Changing a 64-residue minibinder against a Sphingomonadales PEP-CTERM protein

Target, a PEP-CTERM protein-sorting domain-containing protein: MMKIKMLAFAAATAMATPASAATYIVNVSGNGVSATGSIETDGTLGLLARANVLDWQFNLTDVGGSFLINGPSNSQLLFFNAPALTATATGLFFDFSGSGAVLFQNPQVGSTINFLCYTGSALCGGSYNRISITVQNFGGGISQAGVQQIATAAAVPEPTAWAMMIAAVGMAGGALRRRRAVKTTVRFA

Starting binder: MSDSDDKIAQAFFLYMQQGLRNPKLRDAFLAVFDKYSENDYITIEDMKAALEEFKKIDDDYDSQ

This is the structural model for those sequences.
């Protein structure tokens, strides 16, 4: 039973089918603003387009407070002008030297607009080469240059077998470190 | 690519934000977005076309 579930898990991962999502962790701050959260893609590597991004979630902060962008349930994702977002096995990279932009925005009404925008052009408020974050009409930007990593690939969530293998590696490493430390302490004492 | 393209992109962003903040225009502006948000990329040509649609919606609203 466990071996069959392992094979099914491995086959799903190896097949890289439409169910093979990839998750990237976003954690950026500076100049009084921050964004923390994640972007989920269909697993495509290389230049991404709008259709390759399946979901997203961000806690945005600025001097005015915080706002949760919670995927398509309360926000839009828009890709502008030219390709600029690249996925690799290790992360997402944005080319701030080009003319493209990627905008995550809450289209909520009233006087408040909340967004996270990666742009190399005048999109998203007229400032070039930045990550723009706005909460409740306040905001700020974090200057960028060239191609920059904007998110880090997360470990693929796996069935119990992966958890067991991780635990085994951790216990083996800990046991070796414990024995070495104990031996060293006894000998010096 | 050019100062004029940058001006088009900036005008598009400002019009978009203006329309989304106005409850009387928002639904009409969102409908324009739906045409273009299905594209893998919203190009400069798309932004030009959308700007003409936004101005028409705005003009129609002002004429009432």
């Amino acid at each position: 039973m466990m071996k069959i579930k392992m094979l099914a898990f491995a086959a799903a991962t190896a097949m890289a089918t439409p169910a093979s999502a990839a998750t990237y962790i976003v954690n950026v701050s500076g100049n009084g603003v921050s964004a923390t959260g994640s972007i989920e893609t269909d697993g495509t590597l290389g230049l991404l387009a709008r259709a390759n991004v399946l979901d997203w979630q961000f806690n945005l902060t600025d001097v005015g407070g915080s706002f949760l962008i919670n995927g398509p349930s309360n926000s839009q994702l828009l890709f502008f002008n030219a390709p600029a977002l690249t996925a690799t096995a290790t992360g997402l990279f944005f080319d701030f030297s080009g003319s493209g932009a990627v905008l995550f925005q809450n289209p909520q009404v009233g006087s408040t607009i909340n967004f996270l925008c990666y742009t190399g052009s005048a999109l998203c408020g007229g400032s070039y080469n930045r990550i723009s974050i706005t909460v409740q009409n306040f905001g700020g930007g974090i200057s960028q240059a060239g191609v920059q990593q904007i998110a880090t690939a997360a470990a693929v969530p796996e069935p119990t077998a992966w958890a067991m293998m991780i635990a085994a590696v951790g216990m083996a490493g800990g046991a070796l470190r414990r024995r070495r430390a104990v031996k060293t302490t006894v000998r010096f004492a | 690519m050019s100062d004029s393209d940058d001006k088009i992109a900036q005008a598009f962003f400002l019009y978009m934000q203006q329309g989304l903040r106005n409850p009387k225009l928002r639904d009409a502006f969102l409908a324009v977005f739906d045409k273009y948000s299905e594209n893998d990329y919203i190009t400069i040509e798309d932004m030009k076309a959308a700007l003409e649609e936004f101005k028409k919606i705005d003009d129609d609203y002002d004429s009432q």

The site lay on the target's strands and adjoining loops. One strand, Gln76 to Phe80, offered hydrophobic side chains and a backbone open to hydrogen bonding, with Asn81 just beyond it and Arg50 nearby. Leu103, Gln105, Ile113, Phe115 and a loop including Leu123 formed a second patch. The binder laid its first helix across that patch and ran the loop between its second and third helices along the strand.

Every structure here was modelled, and every verdict on binding came from a prediction rather than a measurement. Each round was built on the best design so far, the incumbent, and compared with it.

Round 1 combined D6E, A9R, R21E and M47F, and ranked far lower. The variant could not be placed reliably on the target. In the starting binder, Ala9 had sat against the target's Leu123 and Met47 against Phe80, while Asp6 hydrogen-bonded to Tyr128 and Arg21 only grazed the surface. A long, charged arginine may have fitted poorly in alanine's place, but no single change could be blamed.

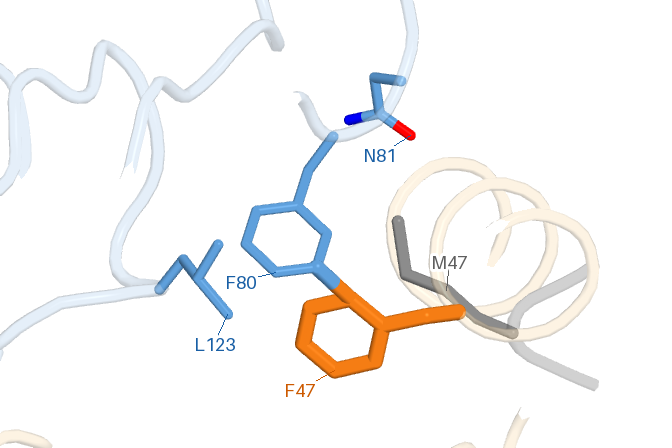
M47F beside the target's Phe80, Asn81 and Leu123, with the old side chain gray, the new one orange and target residues blue. The close-ups each come from a single predicted structure, whose polar contacts are dashed; only those that persist from model to model count as bonds in the text.

Round 2 made I42N and M47V. It ranked far lower, with no dependable model of the complex. The binder's Ile42 had covered the target's Leu78 and Phe80 while its backbone paired with Phe79 and Asn81. Polar asparagine there and a shorter side chain at helix position 47 probably left Phe80 less well covered.

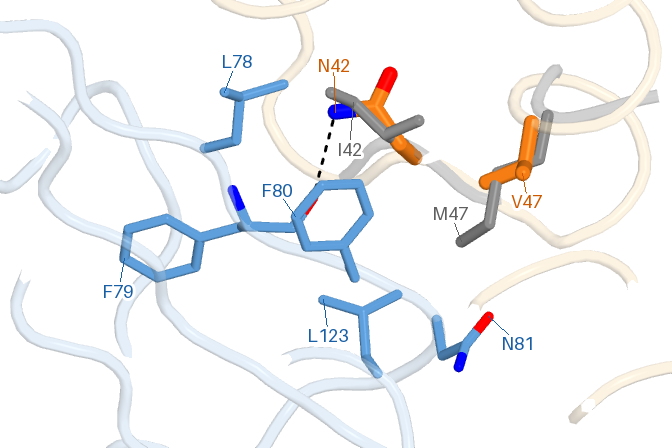
I42N and M47V with the target's Leu78 to Asn81 and Leu123.

In round 3, F12K and D40N together ranked far lower, and the binding mode became uncertain. Phe12, on the binder's first helix, had rested against the target's Phe80, an aromatic pairing that lysine would imitate poorly. The binder's Asp40 had touched Ala49 and bonded to Arg50 through the backbone. Asparagine could in principle keep that bond but removed a negative charge near the arginine.

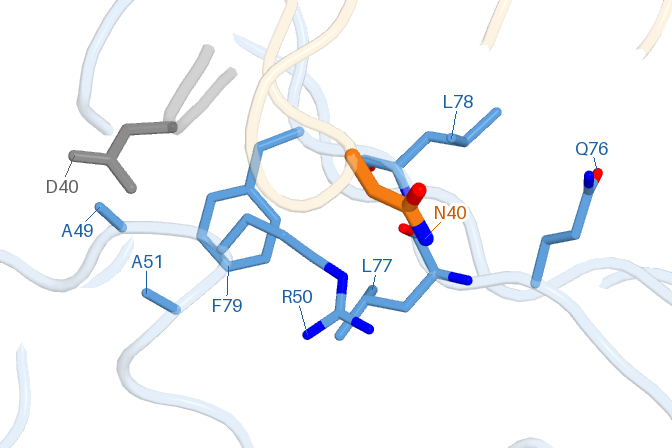
D40N laid onto the incumbent's pose, near the target's Ala49 to Ala51 and Gln76 to Phe79.

F13L and Y41N, in round 4, ranked far lower and gave no trustworthy pose. Both removed a binder aromatic ring. Phe13 had lain against the target's Phe115, Cys124 and Gly125. Tyr41, in the loop, had spanned Ala49, Phe79, Ala82 and Pro83 and hydrogen-bonded to the Leu48 backbone. Smaller side chains presumably could not cover these broad surfaces.

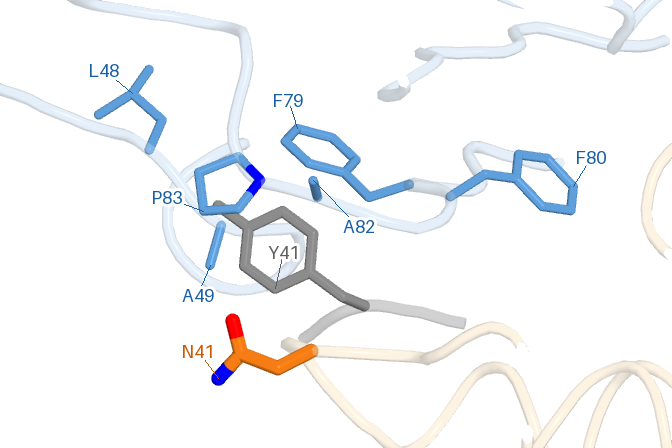
Y41N laid onto the incumbent's pose, among the target's Leu48, Ala49, Phe79, Phe80, Ala82 and Pro83.

Round 5 paired R26Q with I42P and ranked far lower. No convincing placement emerged. Arg26, on the binder's second helix, had leaned on the target's Val109. Proline was the likelier problem, since it lacks the amide hydrogen that position 42 needed for full backbone pairing with the target strand.

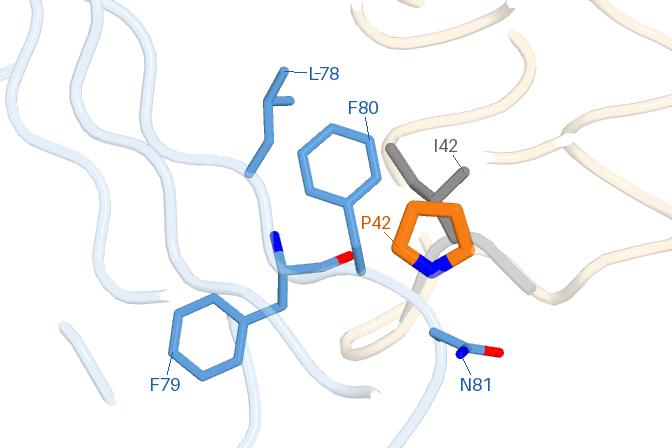
I42P laid onto the incumbent's pose, beside the target's Leu78 to Asn81.

Round 6 introduced F12A, N39D, I42M and D62L. The design ranked far lower, its position on the target unresolved. Alanine removed the ring that had met the target's Phe80, whereas methionine kept position 42 hydrophobic. The binder's Asn39 had only brushed Arg50, and Asp62, on the third helix, had made no consistent contact.

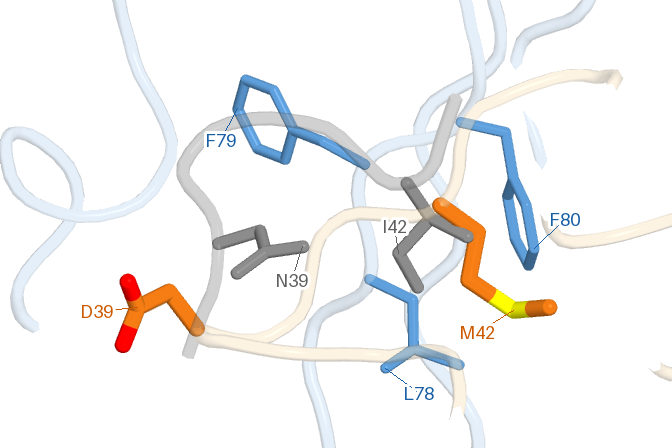
I42M and N39D near the target's Leu78, Phe79 and Phe80.

With D6E, F12M, N39D and I42M, round 7 ranked far lower, again without a reliable pose. Even a sizeable hydrophobic residue at binder position 12 did not rescue the combination, hinting that the target's Phe80 preferred a flat ring. However, N39D and I42M were also shared with the previous round, so the cause stayed open.

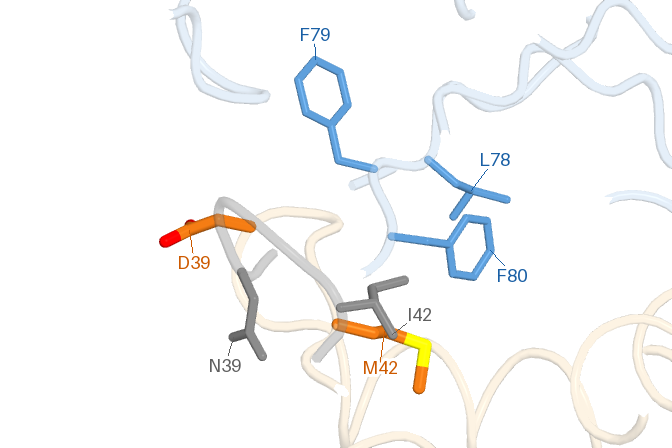
I42M and N39D alongside the target strand from Leu78 to Phe80.

Round 8 tried D6E, R21F, I42K and M47A, and ranked far lower. The modelled complex was too uncertain to read. Lysine put a charge where the binder's Ile42 had met the target's Leu78 and Phe80, and alanine withdrew most of side chain 47 from Phe80. Both plausibly harmed the same hydrophobic patch.

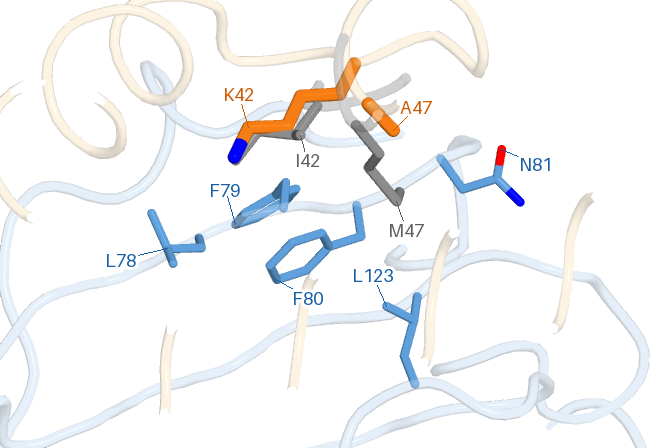
I42K and M47A laid onto the incumbent's pose, with the target's Leu78 to Asn81 and Leu123.

Round 9, R21W with I44V, ranked lower. The binder's Arg21 had skimmed the target's Gly110, Ile113 and Asn137, whereas tryptophan lay against Thr112 and hydrogen-bonded to it. On the third helix, Val44 gave up isoleucine's packing against Asn81 and made a backbone hydrogen bond to it instead. These contacts did not explain the decline, and the starting design remained the incumbent.

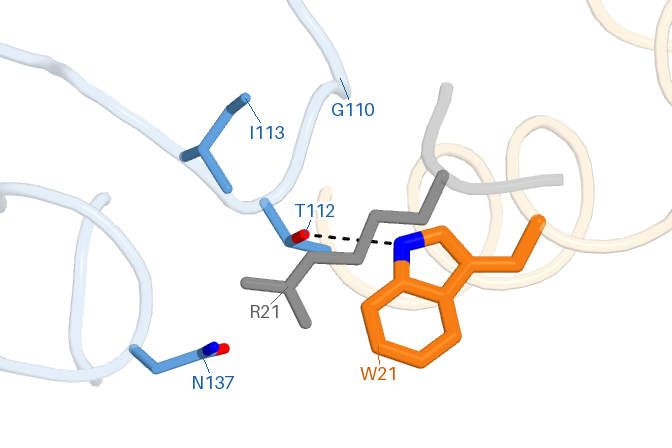
R21W near the target's Gly110, Thr112, Ile113 and Asn137.

Round 10 made M1F and F33I, and ranked far higher. The binder's N-terminal Phe1 met the target's Ser99, as methionine had, and Ile33 on the second helix kept phenylalanine's contact with Leu78. A stiffer terminal side chain or a more compact neighbour for Leu78 might have improved the fit, but unchanged partners left the gain unexplained. Both changes were carried forward in the new incumbent.

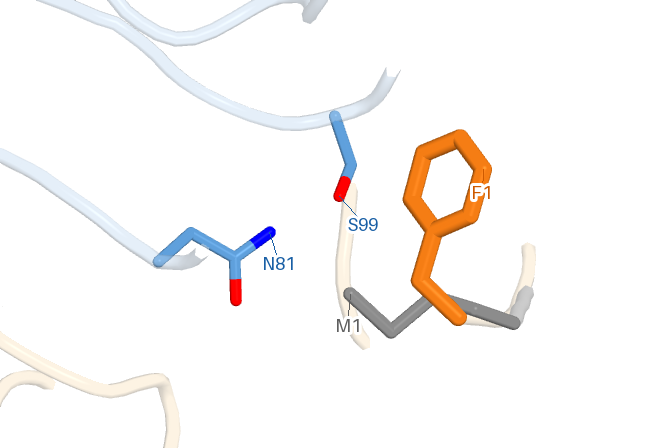
M1F beside the target's Asn81 and Ser99.

Round 11 brought L20M, N39Y, D40S and M47L, which ranked far lower. On the binder's first helix, Met20 reached the target's Val109 in place of Pro107 and Ile113. Leu47 kept Phe80 but lost the incumbent's contact with Leu123. Ser40 loosened from Ala49, and Tyr39 stayed marginal to Arg50. The binder's Arg26 also lost a hydrogen bond to the Pro107 backbone. New contacts with Leu103, Arg50 and Phe79 apparently did not compensate.

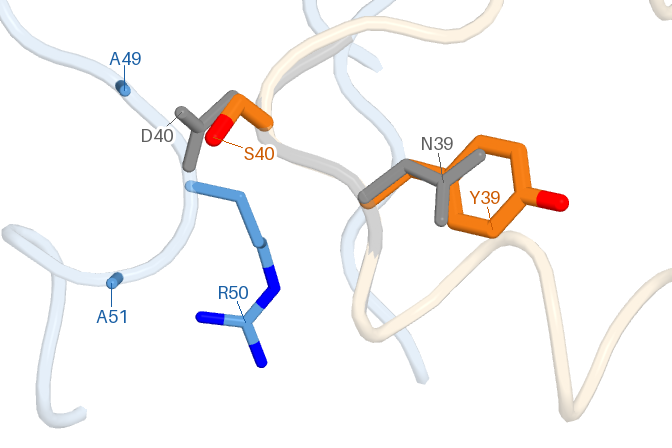
D40S and N39Y near the target's Ala49, Arg50 and Ala51.

M16F, Q17K, S37G and I44L made up round 12 and ranked far lower. The binder's Phe16 made fuller contact than methionine, meeting the target's Leu103, Gln105 and Val109. Lys17, however, kept Ile113 while losing glutamine's hydrogen bond to Gln105 and its contact with Phe115. Leu44 eased away from Asn81, Gly37 remained peripheral, and the binder's Leu20 and Arg26 both lost Pro107. Added bulk seemed a poor exchange for these interactions.

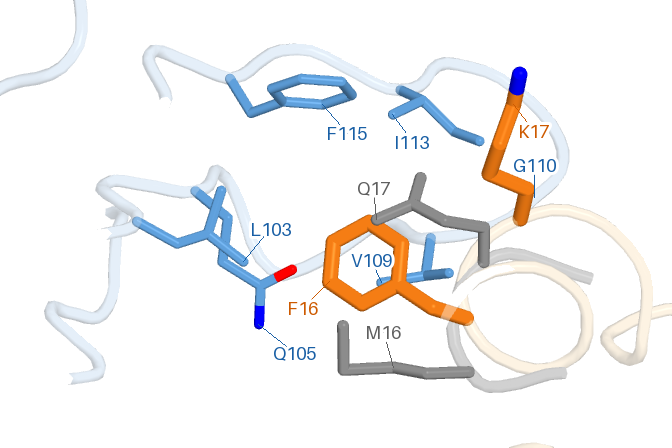
M16F and Q17K among the target's Leu103, Gln105, Val109, Ile113 and Phe115.

Round 13 combined D6E, D40G, I42M and M47Q, and ranked higher. The binder's longer Glu6 no longer hydrogen-bonded to the target's Tyr128 but still lay against it, and it reached Ser121 and bonded to the Ala122 backbone. Gly40 left Ala49 and paired its backbone with Phe79, perhaps helped by glycine's flexibility. Met42 gave up Leu78 but retained Phe80 and the backbone pairing. Gln47 lost Leu123, stayed against Phe80 and hydrogen-bonded to Asn81.

The binder's Tyr41 shifted its hydrogen bond from the Leu48 backbone to that of Asn81, and the Ile44 backbone also bonded to Asn81. Closer engagement of this strand was a plausible reason for the gain. All four changes entered the incumbent, showing that D6E and I42M, seen earlier in losing combinations, could be accommodated.

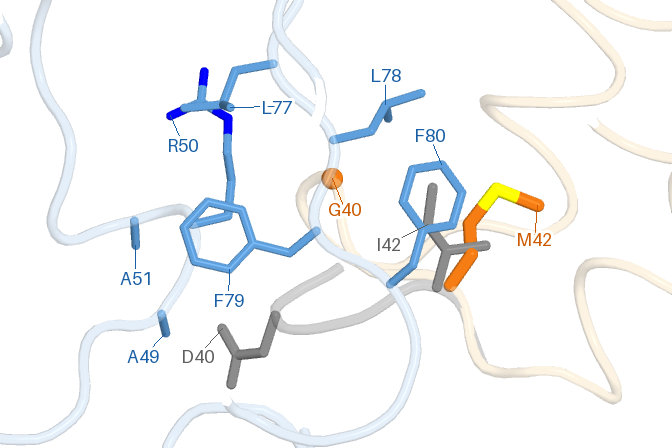
I42M and D40G with the target's Ala49 to Ala51 and Leu77 to Phe80.

For round 14 the changes were F12D and L30A, and the design ranked lower. The binder's Asp12 lost the contact with the target's Phe80, while Ala30, on the second helix, lost only a faint touch on Gln76. Trading a ring for a short, charged side chain was the likelier cost, consistent with the other replacements of Phe12.

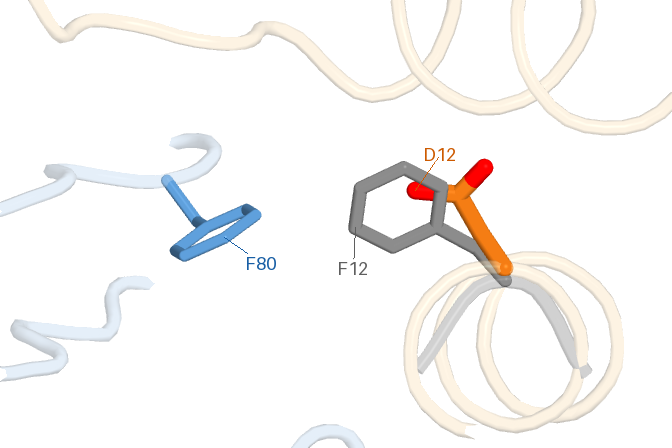
F12D opposite the target's Phe80.

Round 15 applied Q10K, N39G, G40D and Y41E. It ranked far lower, and the binder shifted on the target. Restoring Asp40 removed the backbone pairing with the target's Phe79. Glu41 still touched Phe79 but let go of Phe80 and Asn81, bonding to the Ala82 backbone instead. Gly39 stayed marginal. On the first helix, Lys10 settled against Ala122 while Glu6 lost its packing there, and Met16 moved from Gln105 to Phe80. The altered loop may have unseated the helix, and the incumbent stood.

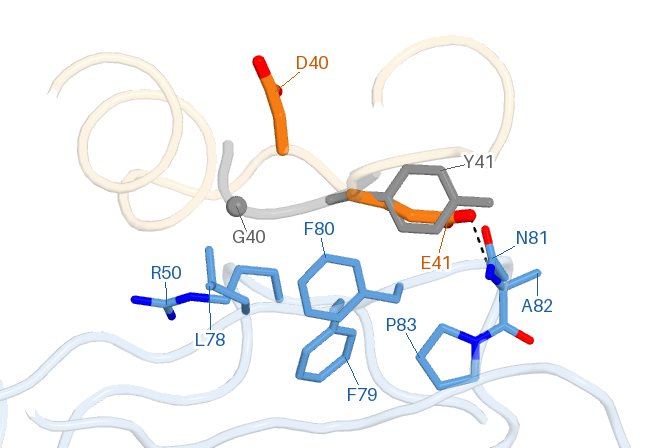
Y41E and G40D beside the target's Arg50 and Leu78 to Pro83.

The best design overall came from round 13 and carried M1F, D6E, F33I, D40G, I42M and M47Q. It ranked far higher than the start, with a confidently predicted interface.

Final binder: FSDSDEKIAQAFFLYMQQGLRNPKLRDAFLAVIDKYSENGYMTIEDQKAALEEFKKIDDDYDSQ

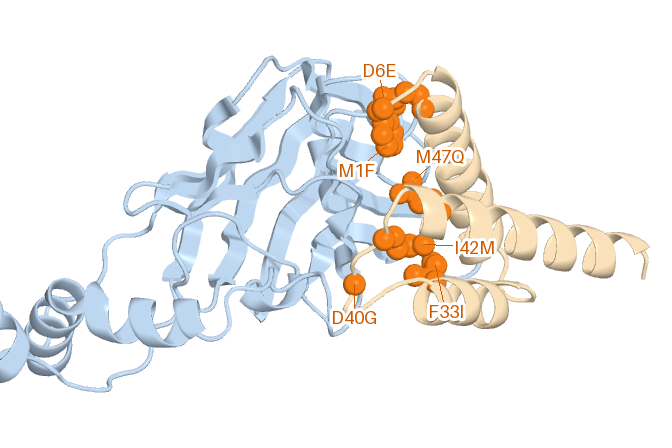
The final complex, with the target pale blue, the binder pale orange and side chains that differ from the start as orange spheres.

The predictions favored a binder loop paired with the backbone of the target's Phe79 and Asn81, using glycine at 40, tyrosine at 41 and an uncharged, hydrophobic residue at 42. Around the target's Phe80 they favored an aromatic ring at binder position 12 and a long, unbranched side chain at 47, where glutamine also bonded to Asn81. On the first helix, the preferred design kept small Ala9 against Leu123, aromatic Phe13 against Phe115, Gln17 bonded to Gln105 and Leu20 against Pro107, with Glu6 reaching Ala122. Phe1 near Ser99 and Ile33 against Leu78 were favored as a pair.

The predictions disfavored designs that replaced the binder's rings at 12, 13 or 41, put asparagine, lysine or proline at 42, or shortened 47. Because changes always came in groups, these preferences remained inferences about individual positions.